# Substitutions in a minibinder against Halogranum phasin

The target was a phasin protein from Halogranum.

Target sequence: MSETSNPFAQMFEMQRRSMEQSQKLFHQSLDFQKQSVKLFRDSMQSQKSVQQKGMDVSQTAVEAYLDMLEATVPGDEKAYDNLHEAVADQFEAFHDVNEESWAALQETLEENGDAYDEFVDQYAEYVDDSVDAYVQALGQFEEQTEAVTVELDE

Starting binder sequence: MKKIIKILGRFTIDIILNESEKIAEKLEKLAKKTKNPKVRRALLNLARQTRQQGFFAALIVYRIDKKLI

All structures and binding effects here were computed rather than measured, and only experiments could confirm them.

## Trial 1: Lys26→Gln

Lys26→Gln ranked better than the starting design and became the parent, the design on which further substitutions were made. In the binder's first helix, lysine had rested against target Tyr126 and Asp129. Glutamine, neutral but polar, instead hydrogen-bonded to target Gln47. The binder also shifted, bringing its Leu27 and Leu30 against Gln47, so the gain may have reflected the whole rearrangement.

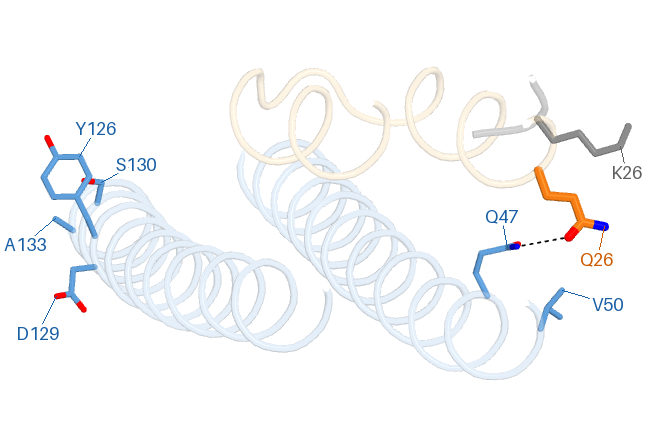
Lys26→Gln, with the old side chain gray, the new one orange, and target residues including Gln47, Tyr126 and Asp129 blue. In every panel, a dashed line is a polar contact in that particular model; the discussion ignores those that don't recur across predictions.

## Trial 2: Ile5→Tyr

Ile5→Tyr came out far behind in the prediction and was dropped. Near the start of the first helix, tyrosine exchanged contact with target Tyr65 for Val73 and hydrogen-bonded to Thr72. However, the binder moved, and its distant Gln26 and Leu30 lost target Gln47. That displacement may have outweighed the local gains.

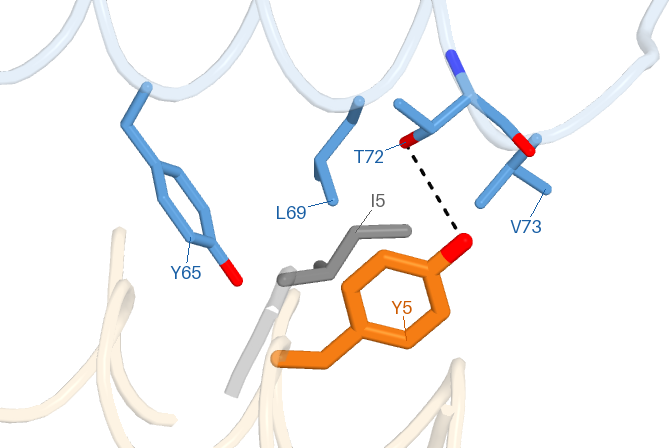
Ile5→Tyr beside target Tyr65, Leu69, Thr72 and Val73.

## Trial 3: Leu8→Ile + Ala42→Gln

Leu8→Ile + Ala42→Gln ranked better and became the parent. Binder position 8 touched target Met68 either way. In the second helix, alanine had scarcely reached target Leu105, whereas the longer glutamine lay against it and hydrogen-bonded to Thr108 and the Ala104 backbone. That reach plausibly helped, but neither substitution was tested alone.

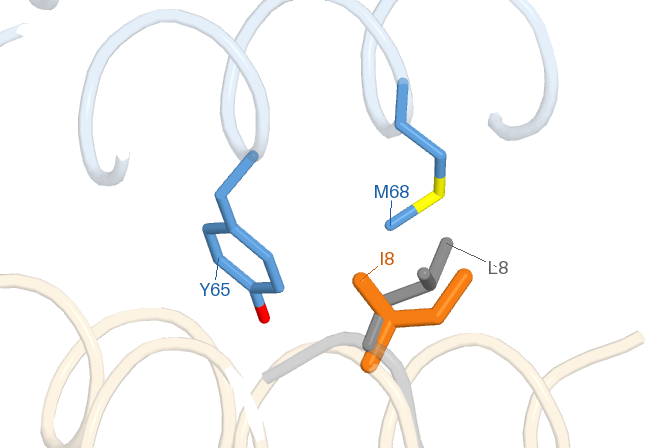
Leu8→Ile beside target Tyr65 and Met68.

## Trial 4: Ile5→Lys + Gln49→Ser + Ala57→Asn

With Ile5→Lys + Gln49→Ser + Ala57→Asn, the design ranked far worse and was discarded. It could not be placed reliably on the target. The substitutions put charge or polarity where nonpolar residues had met target Met68 and Phe91, and shortened the side chain bonded to target Asn98 and Ser101. Any of these could have hurt.

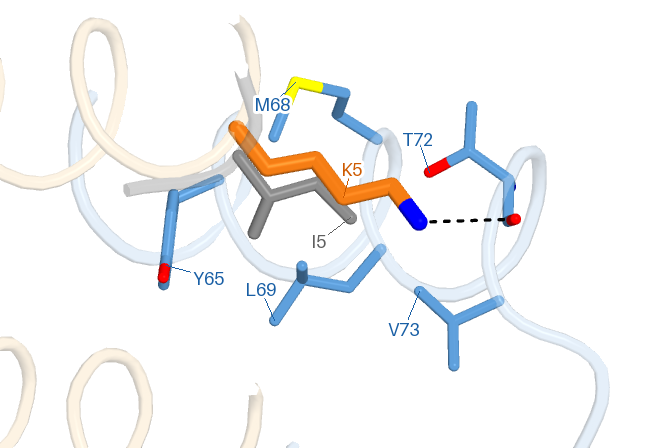
Ile5→Lys with target Tyr65, Met68, Leu69, Thr72 and Val73.

## Trial 5: Leu43→Asn

Leu43→Asn fell far behind the parent. Leucine in the second helix had nestled against target Met44 and Leu105, while asparagine kept only Met44. Binder Gln42 also lost its bond to the target backbone. A polar amide probably suited this oily patch poorly.

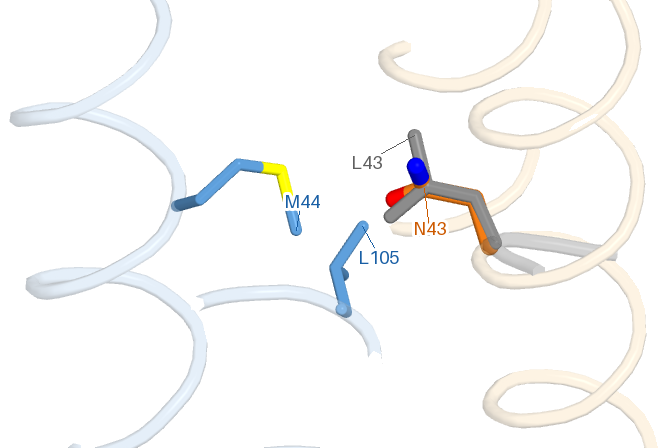
Leu43→Asn beside target Met44 and Leu105.

## Trial 6: Ile8→Val + Glu19→Ile + Val61→Leu

Ile8→Val + Glu19→Ile + Val61→Leu ranked worse, so the parent stayed. Binder Val8 added target Tyr65 and Leu61 kept its predecessor's partners, but Ile19 lost target Gly54 and only grazed Val57. Binder Gln53 also lost its hydrogen bond to target Asn98. No single substitution could be blamed.

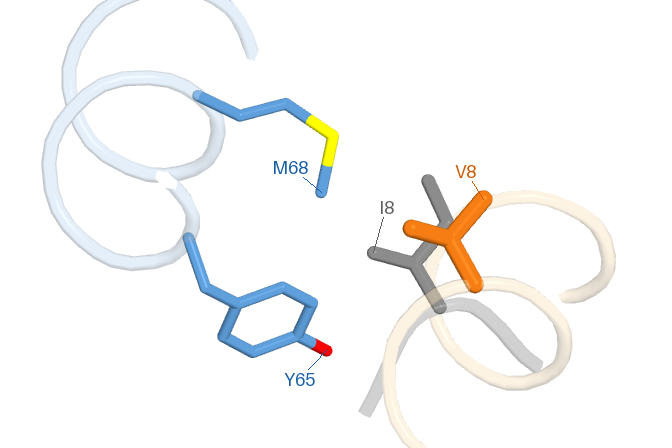
Ile8→Val beside target Tyr65 and Met68.

## Trial 7: Ile5→Tyr

Made on the current parent, Ile5→Tyr ranked about the same and was not kept. The ring traded target Met68 for Phe8, Leu69 and Val73. This time the contacts with target Gln47 survived, suggesting that tyrosine's effect depended on the rest of the binder.

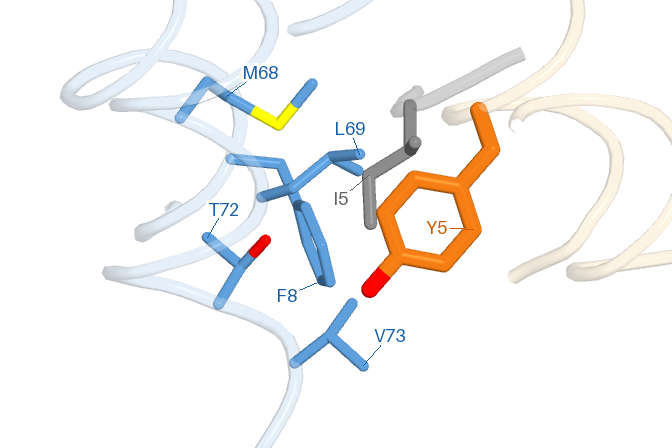
Ile5→Tyr near target Phe8, Met68, Leu69 and Val73, with the old binder overlaid on the new pose.

## Trial 8: Leu27→Trp

Leu27→Trp came out behind the parent. Leucine had touched target Gln47 and Trp102. Tryptophan kept Trp102, reached Gln51 and hydrogen-bonded to Tyr126, but binder positions 26, 27 and 30 all lost Gln47. The bulky ring apparently made its contacts at its neighbors' expense.

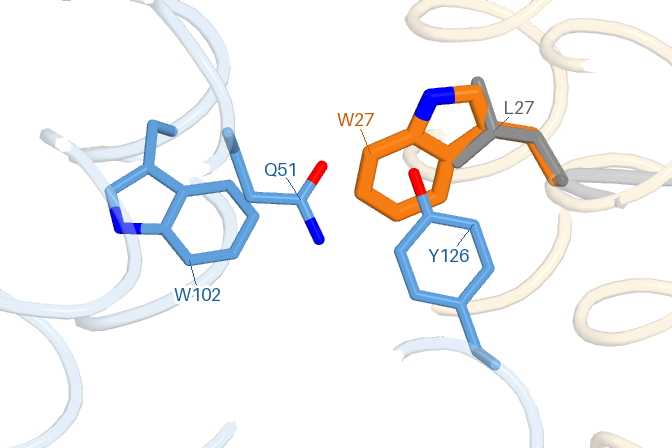
Leu27→Trp near target Gln51, Trp102 and Tyr126, with the old binder overlaid on the new pose.

## Trial 9: Ile8→Tyr + Gln42→Tyr + Asp65→Val

Ile8→Tyr + Gln42→Tyr + Asp65→Val finished level with the parent, which was retained. Binder Tyr42 gave up hydrogen bonding but lay against target Ala104 and Leu105. Binder Val65 replaced a hydrogen bond to target Tyr65 with nonpolar contact, and binder Tyr8 also reached that ring. New packing may have offset the lost bonds.

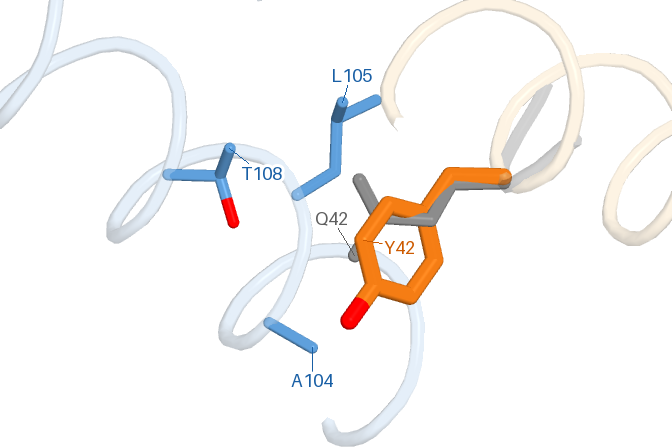
Gln42→Tyr beside target Ala104, Leu105 and Thr108.

## Trial 10: Leu27→Phe + Gln49→Ile

Leu27→Phe + Gln49→Ile ranked worse and was set aside. Like tryptophan, phenylalanine reached target Gln51 and Tyr126 while contacts with Gln47 disappeared. Isoleucine touched target Val97 and Asn98, but its side chain could not reproduce glutamine's hydrogen bonds to Asn98 and Ser101. Either loss may have mattered.

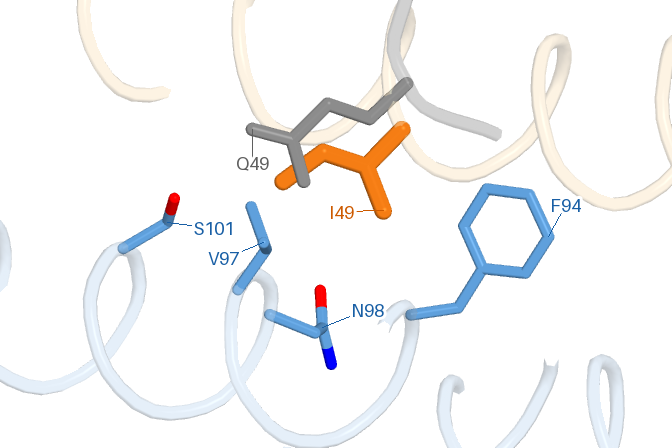
Gln49→Ile near target Val97, Asn98 and Ser101, with the old binder overlaid on the new pose.

## Trial 11: Ile5→Tyr + Ser20→Gln + Phe56→Met

Ile5→Tyr + Ser20→Gln + Phe56→Met came out ahead and became the parent. Tyrosine kept target Met68, added Leu69 and Val73, and hydrogen-bonded to Thr72. Where serine had lacked a steady partner, the longer glutamine bonded to target Ser58 and the Gly54 backbone. Flexible methionine settled against target Phe94, which phenylalanine had only brushed. The credit could not be divided among them.

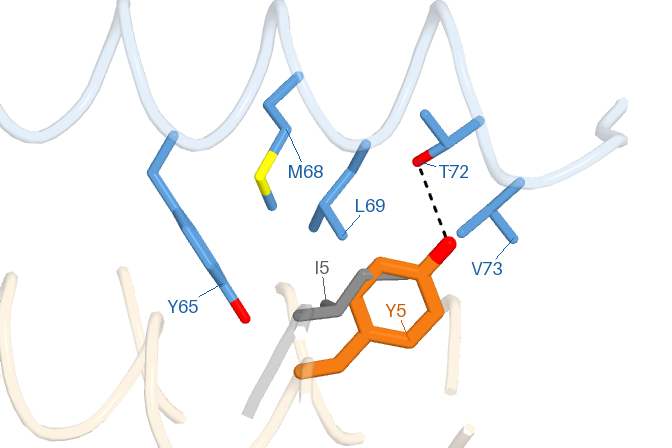
Ile5→Tyr among target Tyr65, Met68, Leu69, Thr72 and Val73.

## Trial 12: Tyr5→Leu + Met56→Glu

Tyr5→Leu + Met56→Glu left the ranking essentially unchanged and was not adopted. Leucine lost tyrosine's hydrogen bonds but retained target Met68 and Leu69. Glutamate still met target Phe94, perhaps through the nonpolar stem of its side chain. Neither replaced residue appeared indispensable.

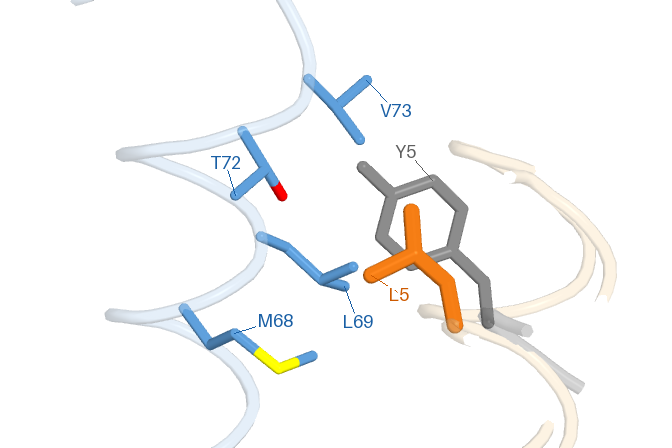
Tyr5→Leu beside target Met68, Leu69, Thr72 and Val73.

## Trial 13: Leu27→Phe + Gln49→Ile + Lys67→Leu

Leu27→Phe + Gln49→Ile + Lys67→Leu ranked worse than the parent. Phenylalanine kept target Gln47 this time, and binder position 67 remained at the fringe of target Leu83. Isoleucine again forfeited the hydrogen bonds to target Asn98 and Ser101, a plausible cause, though not an isolated one.

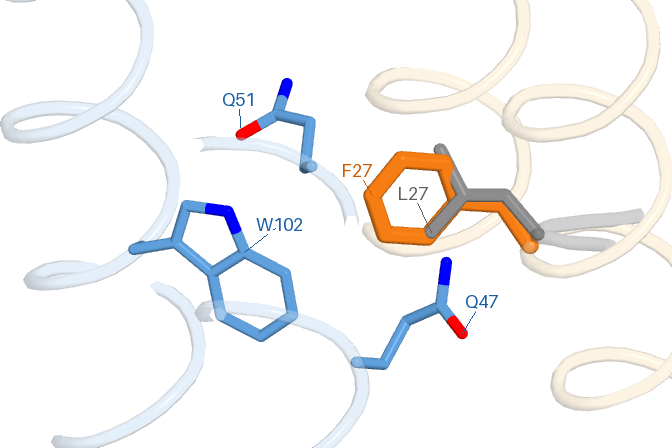
Leu27→Phe beside target Gln47, Gln51 and Trp102.

## Trial 14: Leu30→Ser

Leu30→Ser ranked about the same, leaving the parent in place. Late in the first helix, leucine had leaned on target Met44 and Gln47, which the small serine hardly reached. That packing seemingly contributed little.

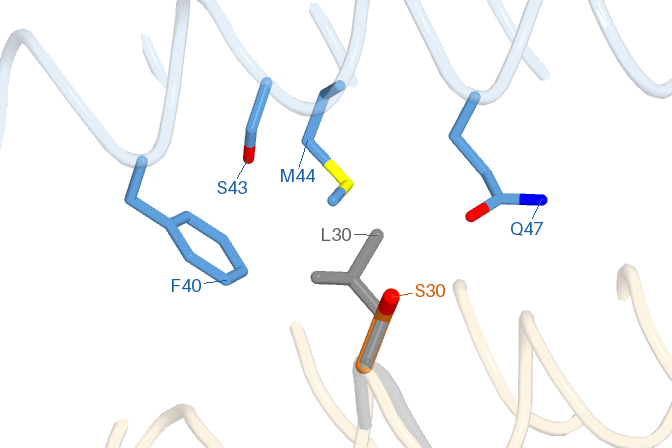
Leu30→Ser near target Phe40, Ser43, Met44 and Gln47.

## Trial 15: Gly9→Ala + Leu30→Ser

Gly9→Ala + Leu30→Ser came out roughly even and was not carried forward. Alanine's added methyl brought closer contact with target Tyr65. Serine hydrogen-bonded to target Gln47 as binder Gln26 let go, so one bond may have stood in for the other.

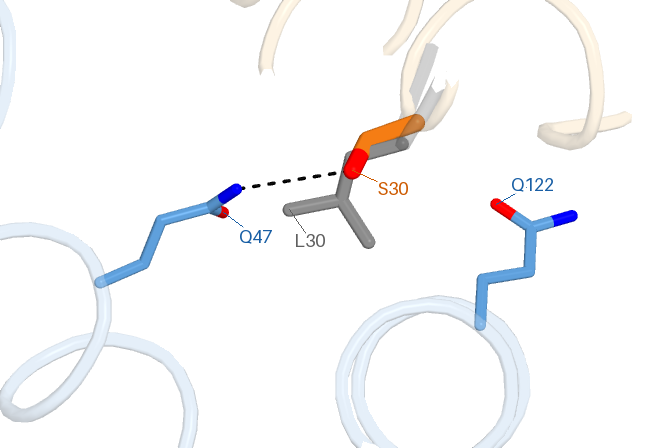
Leu30→Ser near target Gln47 and Gln122, with the old binder overlaid on the new pose.

## Trial 16: Ile15→Phe

Ile15→Phe ranked alongside the parent and was not kept. Isoleucine had no consistent target partner, whereas phenylalanine reached target Val57 and Ala61. The contacts did not explain why this added packing brought no gain.

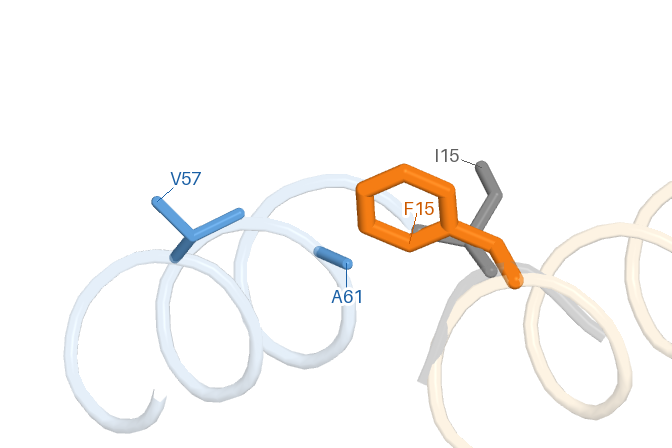
Ile15→Phe beside target Val57 and Ala61.

## The final design and what the predictions favored

The best design came from trial 11 and ranked far better than the start, with a confidently predicted interface. It carried Ile5→Tyr + Leu8→Ile + Ser20→Gln + Lys26→Gln + Ala42→Gln + Phe56→Met.

Final binder sequence: MKKIYKIIGRFTIDIILNEQEKIAEQLEKLAKKTKNPKVRRQLLNLARQTRQQGFMAALIVYRIDKKLI

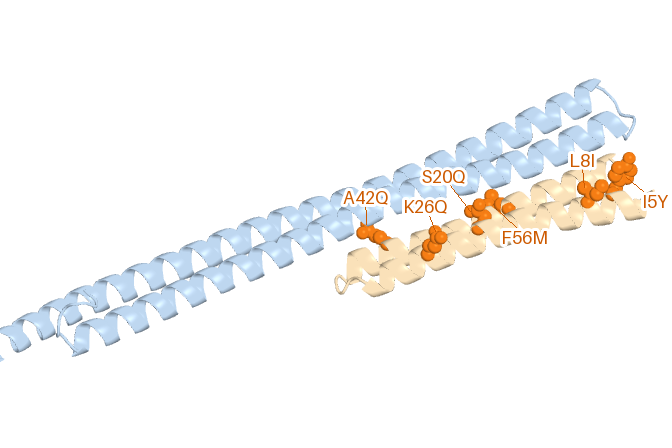
The final complex, with the target pale blue, the binder pale orange, and side chains that differ from the start as orange spheres.

The predictions favored nonpolar side chains on the target's oily patches, most clearly binder Leu43 against target Met44 and Leu105. Binder positions 5 and 8 covered the patch around target Met68 and accepted several hydrophobic residues, although tyrosine at 5 depended on context.

At polar sites, the predictions favored glutamine's reach and hydrogen bonding: binder Gln26 to target Gln47, Gln20 to target Ser58, Gln42 to target Thr108, and Gln49 to target Asn98 and Ser101. Of these, only Gln26 was tested alone. Binder positions 15, 30 and 56 appeared tolerant.

The predictions argued against a polar residue at binder position 43, an aromatic ring in place of Leu27, and combinations that removed Gln49. Extra contacts at one position were no assurance of a better design, especially when they displaced contacts elsewhere.